An arginine on one of the target's strands offered a binder two kinds of chemistry: a charged tip to pair with and a long stem to lie against. The target was a DUF3887 domain-containing protein from Actinomycetes, possibly a single domain of it, and the binder was an antibody Fv. Every structure and outcome you will hear about was predicted by computation, and none was measured.

The target sequence was: MSRQAAFQRFGKPIDPRTGELMNTTPLSDGAELARSVIDDLVAGRWQLVSARFDPTMRKNLSDDALAAAWAQIAATSGAFESHGDPVVTRAADVTITNTPLSMEAGDYTARIAFRDDRTIAGLHILTEPTP

The starting design was: VH: EVQLVQSGAEVKKPGSSVKVSCKASGGSFSNYPISWVRQAPGQGLEWMGVIIPDFGFPDYAQKFQGRVTITADESTSTAYMELSSLRSEDTAVYYCARRDDDDFLSGLAYWGQGTLVTVSS VL: NFMLTQPHSVSESPGKTVTISCTRSSGFIIVLIPQWYQQRPGSAPTTVIYRGDERPSGVPDRFSGSIDSSSNSASLTISGLKTEDEADYYCQSDEDFSYRVVFGGGTKLTVL

A model of the two together, with the target as the first chain:
């Protein structure tokens, strides 16, 4: 059954890898989840951030690695100042959140992907383009 | 399966611009980063920049800042890389490459076939 | 930022084992573990190892990856070397938690 046919019959797309109906709605608490992760990240509470990782993230990002990566961002752009409100969308089987981050010498976006079980599937700190 | 199909080879004069397209199929387009990578004859791989189509803000390697423009069209699932003020050392094969759907931390899982751009007088 | 340094070339006989190193110049190799790509002449690169030691479907188990924190390096090991393994090999890592990409300089593998 094609993705379009499943949408027409059930109002939801089909996951092409499993053949199951996909959840197309982002997590209702996605913004709260994103704020909580960012608050822990900027406060250096690495173990609280990594406790939320899915198995793939946990394998690939140790607490030491997370701390070192954040330290590099801070070395480049100075101290964290504030974050804005998360913008929450749905992408395939994850909830994507994009949250503005203001550092002393640069602006970033925290892009966090959440599984439906609320574990973190991805964590990126993106720069905004210079025109 | 994700597939990336690029536009055909181009021959350009110095000082002109080239715009290479990369049409994606077989997966979600808007949420996944697409990088552009080039390779001059006999040389290694050189990262040029990246875009996440729904984020919309490309990120460029410093070497190409000011000369490269990377864009995406969600309605056609197509990414573009435009390089201006071409010189003979810009002769290279240009690739688009994409990360896997399931892993936002993994490397470049899918590659286009490459587009040869030749810059000659 | 940092560099990933690979030997320019390596060679070995069929049936033997070769190891290609990828050394990170600053920061720690364990902070964003590298991927490995194989590139045959005239073709796009293809992934042979990702996340330091995982093989994509279809890649033979004679390809393996490892990390050595003490030398700040990753390694690609190809055992039971075949003539079809003759190719260029690149390691790759990301910068920070961005999608910015760093490639190693590449290693030409010759099978004699």
């Amino acid at each position: 059954m094609s993705r379009q046919a499943a949408f027409q019959r059930f109002g939801k797309p089909i996951d092409p890898r499993t053949g199951e109906l996909m959840n197309t709605t982002p997590l209702s608490d996605g913004a709260e989840l994103a704020r909580s992760v960012i608050d822990d990240l900027v406060a250096g509470r690495w173990q609280l951030v990594s406790a939320r990782f899915d198995p793939t993230m946990r394998k690939n990002l140790s607490d030491d690695a997370l701390a070192a990566a954040w330290a590099q961002i801070a070395a480049t752009s100075g101290a964290f100042e504030s974050h804005g409100d998360p913008v929450v969308t749905r992408a395939a089987d994850v909830t994507i959140t994009n949250t503005p981050l203001s550092m002393e010498a640069g602006d970033y976006t925290a892009r966090i992907a959440f599984r439906d079980d609320r574990t973190i599937a991805g964590l990126h700190i993106l720069t905004e383009p210079t025109p | 399966e994700v597939q990336l199909v690029q536009s055909g080879a181009e021959v350009k004069k110095p000082g002109s611009s080239v715009k290479v397209s990369c049409k994606a199929s077989g997966g979600s387009f808007s949420n996944y980063p697409i990088s552009w990578v080039r390779q001059a004859p006999g040389q290694g791989l050189e990262w040029m920049g990246v875009i996440i189509p729904d984020f919309g803000f490309p990120d460029y390697a410093q070497k190409f800042q000011g000369r490269v423009t990377i864009t995406a069209d969600e309605s056609t699932s197509t990414a573009y890389m435009e390089l201006s003020s071409l010189r003979s050392e810009d002769t290279a094969v240009y690739y688009c490459a994409r990360r896997d759907d399931d892993d936002f931390l993994s490397g470049l899982a899918y590659w286009g076939q490459g587009t040869l751009v030749t810059v000659s007088s | 930022n940092f560099m990933l340094t690979q030997p320019h070339s390596v060679s070995e006989s069929p049936g033997k084992t070769v190891t290609i190193s990828c050394t990170r110049s600053s920061g720690f190799i364990i902070v964003l573990i590298p991927q490995w790509y194989q590139q045959r002449p005239g073709s796009a690169p293809t992934t042979v190892i990702y996340r330091g030691d995982e093989r994509p479907s279809g890649v033979p188990d004679r390809f393996s990856g490892s990390i050595d924190s003490s030398s700040n390096s990753a390694s690609l090991t190809i055992s039971g070397l075949k003539t079809e393994d003759e190719a260029d090999y690149y390691c790759q890592s990301d910068e920070d938690f961005s999608y910015r990409v760093v490639f190693g300089g590449g290693t030409k593998l010759t099978v004699l």

I'll mark binder residues HC for heavy chain and LC for light chain, and number sequentially along each chain, without an antibody numbering scheme.

That arginine, target Arg111, formed a salt bridge with HC Asp54 and touched HC Ile52. CDR-H3 covered a nonpolar patch on the strands, CDR-L2 paired its acids with target Lys59, and CDR-L3 reached between a helix and a strand.

Trial 1 made the mutation HC N31W, in CDR-H1. The predicted interaction kept about the strength of the starting design. Like the asparagine, the tryptophan rested against target Ala91 and held a backbone hydrogen bond to Arg111, and its ring also reached target Thr89. The extra surface brought no clear benefit, so the asparagine stayed.

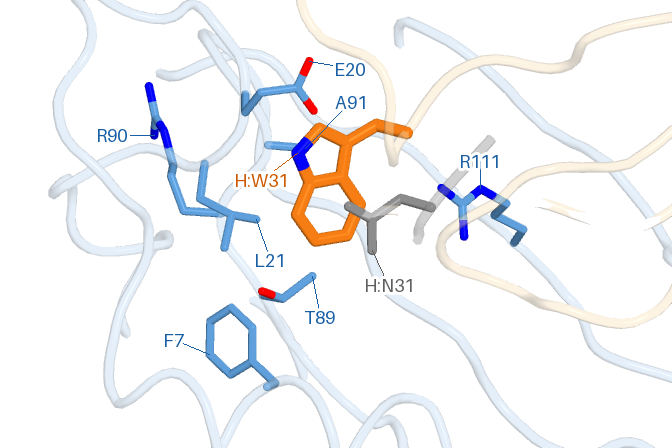
HC N31W near target Thr89, Ala91 and Arg111, with the old side chain gray, the new one orange and target residues blue. In every panel, a dashed line is a polar contact in that particular model; the discussion ignores those that don't recur across predictions.

Trial 2 combined HC P58A in CDR-H2 with HC F104Y in CDR-H3. In this variant, the modelled interaction with the target was weakened. HC residue 58 only grazed target Pro129, before and after. The tyrosine kept the phenylalanine's contacts with target Val94, Ala113 and Gly122, adding Ile96 and a backbone hydrogen bond to His124. Burying a hydroxyl in that nonpolar patch may have been costly, or removing proline may have loosened CDR-H2. The effects could not be separated, and both mutations were dropped.

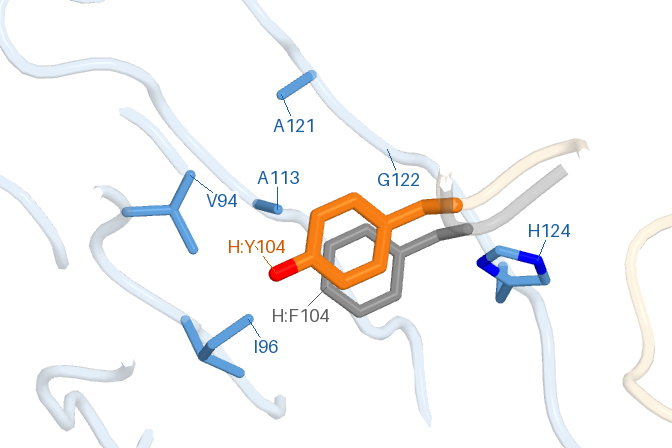
HC F104Y with target Val94, Ile96, Ala113, Gly122 and His124.

Trial 3 introduced LC D96E, in CDR-L3. Versus the best design so far, still the start, this variant was predicted to be the weaker binder. The aspartate had just brushed target Gln72, whereas the glutamate lay against target His124, with the antibody docked differently. The charge was unchanged, so the longer side chain may have suited the original arrangement less well. It was not kept.

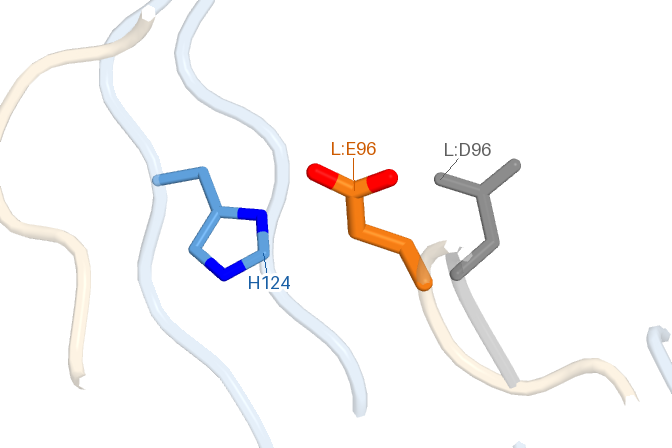
LC D96E beside target His124, with the old binder laid onto the new pose.

Trial 4 was HC I52D, in CDR-H2. The computed interaction lost a great deal of strength against the best design so far. The isoleucine had leaned on target Arg111, and you might expect an acid to do well there. But the variant could not be placed reliably on the target, so its contacts were unknown. Plausibly it gave up useful nonpolar packing while crowding another negative charge beside HC Asp54. Isoleucine remained.

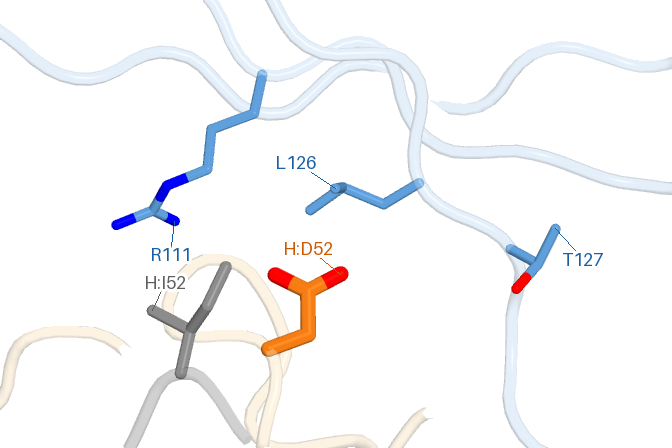
HC I52D laid onto the earlier design's pose, near target Arg111, Leu126 and Thr127.

Trial 5 tried HC I52L at the same position. Here the predicted interaction was essentially preserved. Leucine lay against target Arg111 as isoleucine had, and elsewhere LC Arg51 picked up a hydrogen bond to target Thr56. Taken with the aspartate result, this suggested that nonpolar character mattered more than exact branching. The starting design stayed in place.

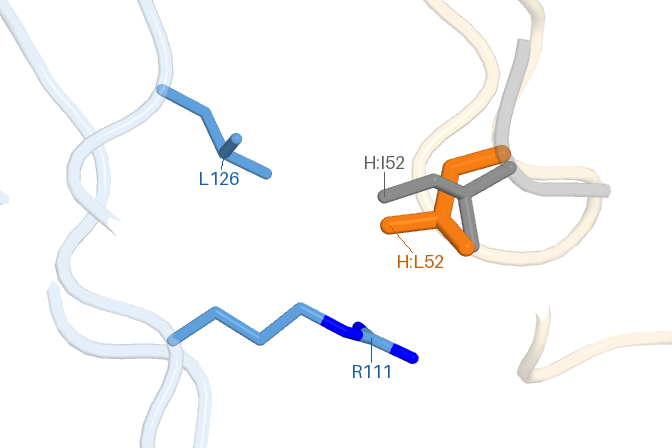
HC I52L with target Arg111 and Leu126.

Trial 6 made LC Y99Q, in CDR-L3. Versus the best design so far, this variant was expected to bind about equally well. Glutamine retained the tyrosine's hydrogen bond and packing with target His124 but no longer reached Leu126. The ring therefore seemed dispensable, at least with the histidine still engaged. With nothing gained overall, tyrosine was retained.

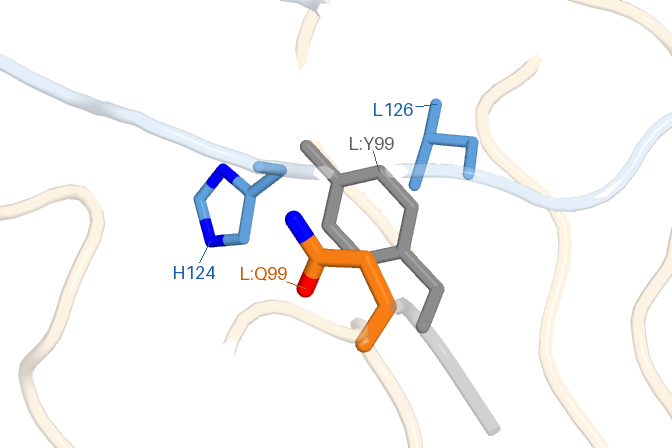
LC Y99Q with target His124 and Leu126.

Trial 7 paired HC N31D with HC F104V. The modelled interaction lost strength against the best design so far. The antibody shifted, and HC Asp31 met target Phe7 in place of Ala91 and Arg111. The valine found no lasting contact, where phenylalanine had covered target Val94, Ala113 and Gly122, and the salt bridge from HC Asp102 to target Arg17 disappeared. Valine may have been too short for the patch, although the new acid could also have contributed. Neither went forward.

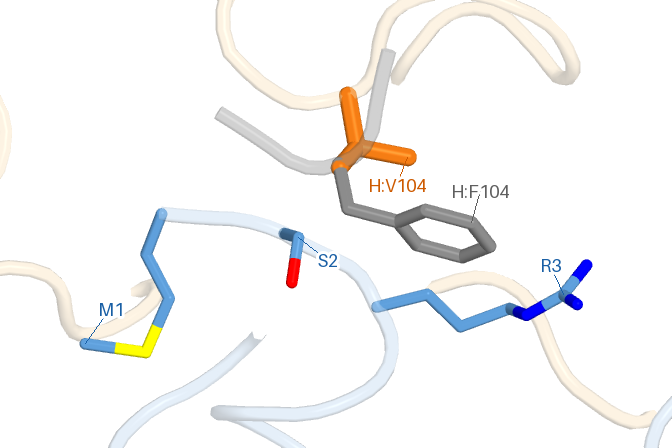
HC F104V near target Met1, Ser2 and Arg3, with the old binder laid onto the new pose.

Trial 8 introduced LC I30V, in CDR-L1. In this variant, the predicted interaction was strengthened. The isoleucine had made no consistent contact, and the valine only skimmed target Ala65, on a helix. Elsewhere, HC Phe104 gained target Ile96, while LC Phe97 lost Leu61. The smaller side chain may have let the loops settle differently, but the contacts did not really explain the gain. This became the best design so far.

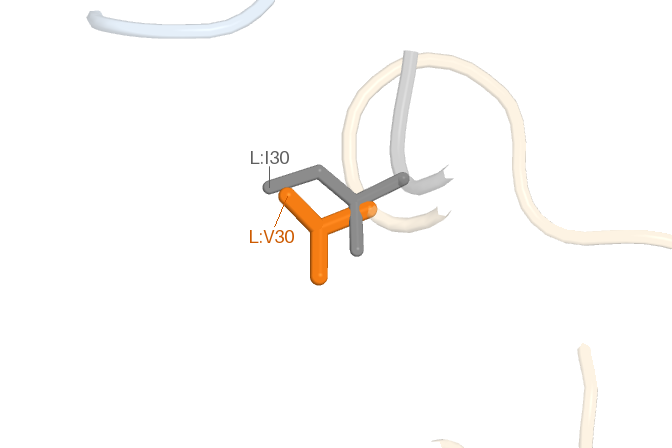
LC I30V, with no target residue near enough to be drawn.

Trial 9 added HC F57T, in CDR-H2. Versus the best design so far, this variant was computed to be the weaker binder. Threonine still touched target Pro129, as phenylalanine had, but HC Ile52 lost target Leu126 and LC Phe97 lost Leu123. A short, branched side chain perhaps supported this edge of the interface less well. The mutation was set aside.

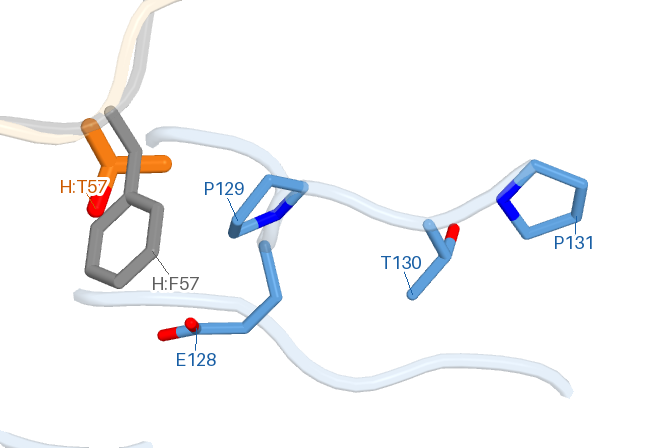
HC F57T with target Glu128, Pro129, Thr130 and Pro131.

Trial 10 was LC F97L, in CDR-L3. The predicted interaction gained strength over the best design so far. The phenylalanine had touched target Leu66, Ala69, Trp70 and Ile73 on one side, and Leu123, His124 and Ile125 on the strand opposite. Leucine settled against target Leu61 and Ala69 and kept the backbone-to-backbone hydrogen bond with Ile125. Notice that it touched less of the target and still did better, possibly because it fitted this hydrophobic groove more easily than a rigid ring. It was carried forward alongside LC Val30.

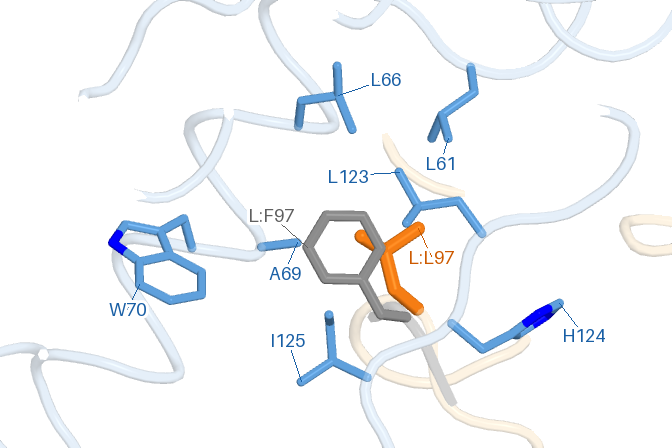
LC F97L among target Leu61, Leu66, Ala69, Trp70, Leu123 and Ile125.

Trial 11 combined HC F57Q with LC D96P. In this variant, the computed interaction was strengthened. Glutamine maintained the contact with target Pro129. Proline gave up the aspartate's contact with target Gln72 and lightly touched Ala65 and Ala69, while neighbouring LC Leu97 gained target Leu66 and Leu123. Proline restricts the backbone, so it may have helped seat that leucine, but this trial alone could credit neither mutation. Both entered the best design so far.

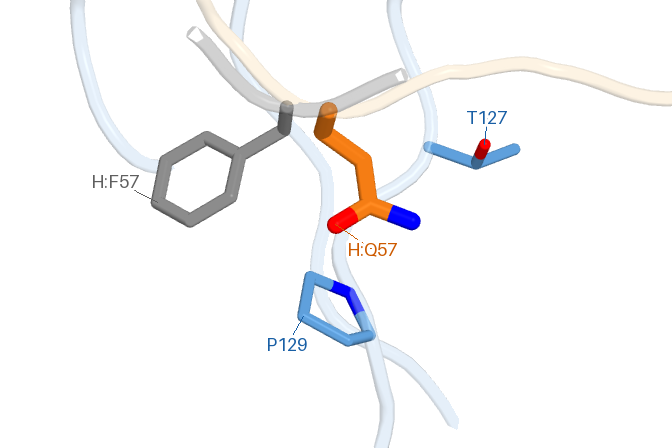
HC F57Q with target Thr127 and Pro129.

Trial 12 made LC L97F, restoring the ring in this new setting. Versus the best design so far, the variant was expected to bind more weakly. Phenylalanine reached target Trp70 and Ile73 and kept the Ile125 hydrogen bond, but lost Leu61. The antibody shifted, and LC Arg51 lost its backbone hydrogen bond to target Lys59. Leucine had now been favored in two backgrounds, which supported the idea that the ring was too bulky, and leucine stayed.

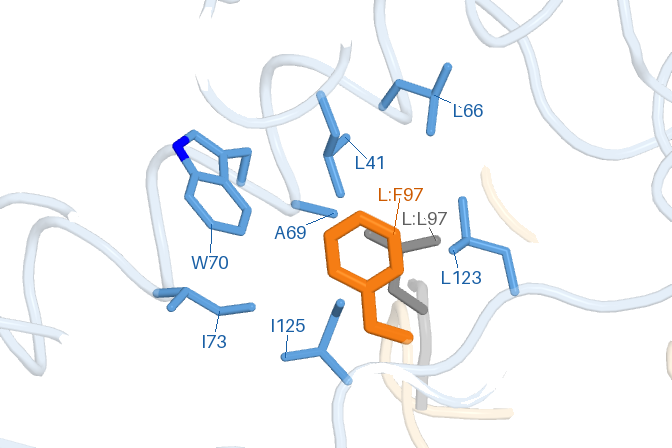
LC L97F among target Leu66, Ala69, Trp70, Ile73, Leu123 and Ile125.

Trial 13 introduced LC P96D, bringing back the aspartate. The modelled interaction lost strength against the best design so far. Aspartate returned to target Gln72 and the antibody moved: LC Val31 replaced LC Val30 against target Ala65, LC Leu97 lost target Leu66, and LC Arg51 lost its backbone hydrogen bond to target Lys59. Because HC Gln57 was unchanged, this isolated a benefit from proline, perhaps through loop shape or the removal of a charge. Proline was kept.

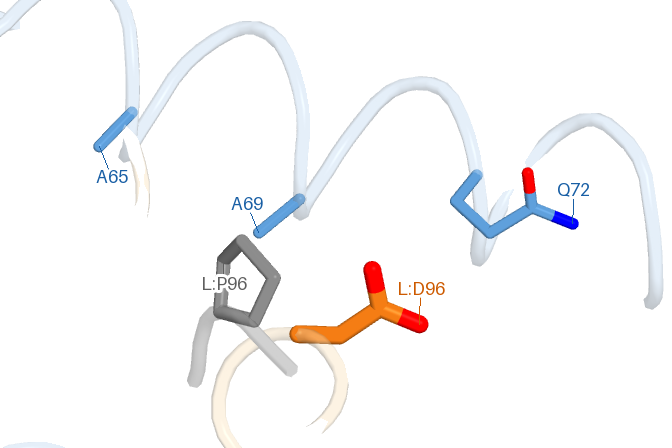
LC P96D with target Ala65, Ala69 and Gln72.

Trial 14 tried HC N31Y. The predicted interaction with the target was roughly preserved. Tyrosine kept the contact with target Ala91 and restored a backbone hydrogen bond to Arg111 that the asparagine had by then lost. Like tryptophan, it was tolerated without clear advantage, so it was not adopted.

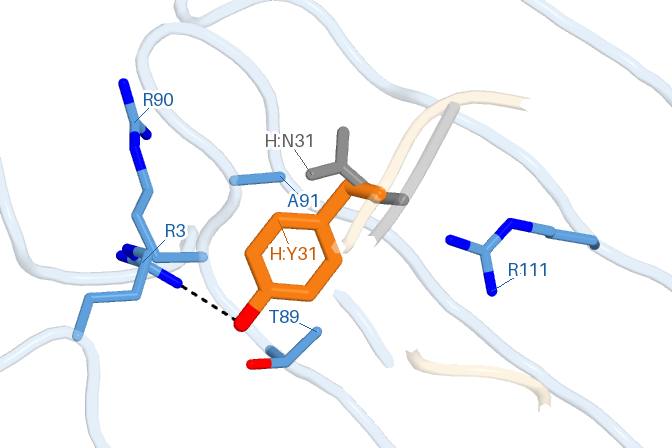
HC N31Y near target Thr89, Arg90, Ala91 and Arg111.

The best design overall was thus the one from trial 11, carrying HC F57Q with LC I30V, D96P and F97L. It was predicted to bind far better than the start, with a confidently modelled interface.

Its sequence was: VH: EVQLVQSGAEVKKPGSSVKVSCKASGGSFSNYPISWVRQAPGQGLEWMGVIIPDFGQPDYAQKFQGRVTITADESTSTAYMELSSLRSEDTAVYYCARRDDDDFLSGLAYWGQGTLVTVSS VL: NFMLTQPHSVSESPGKTVTISCTRSSGFIVVLIPQWYQQRPGSAPTTVIYRGDERPSGVPDRFSGSIDSSSNSASLTISGLKTEDEADYYCQSDEPLSYRVVFGGGTKLTVL

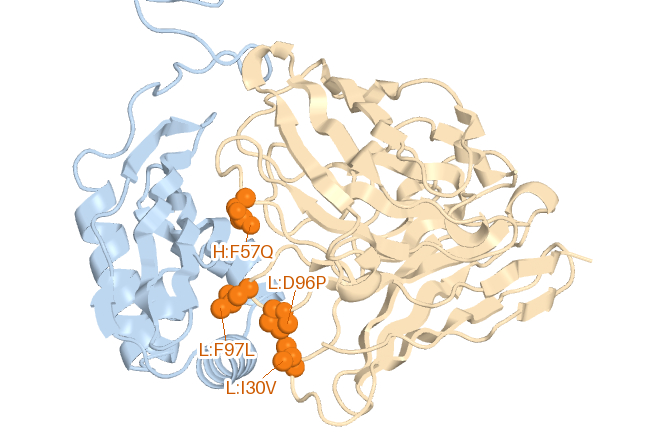
The whole final complex, with the target pale blue, the binder pale orange and side chains that differ from the start as orange spheres.

So what did this target want? In the groove between helix and strand, the predictions favored leucine over phenylalanine at LC 97, with its backbone bonded to target Ile125. They favored proline just before it at LC 96, and valine over isoleucine at LC 30. At target Arg111, they favored an aliphatic residue at HC 52, beside the salt bridge from HC Asp54.

HC Phe104 covered target Val94, Ile96 and Ala113, and both variants that replaced it fared worse, though each carried a second mutation. HC Phe55 on target Thr109 and Leu126, HC Leu105 on target Met57, and LC Asp53 and Glu54 at target Lys59 also carried the modelled interface, but were never varied. There was more freedom at HC 31, and at LC 99, where tyrosine or glutamine could hydrogen-bond to target His124. Glutamine at HC 57 was accommodated against target Pro129, with its own contribution unresolved.

The predictions argued against aspartate at HC 52 above all, and also against acids at LC 96, threonine at HC 57, and choosing a larger side chain simply because it touched more of the target.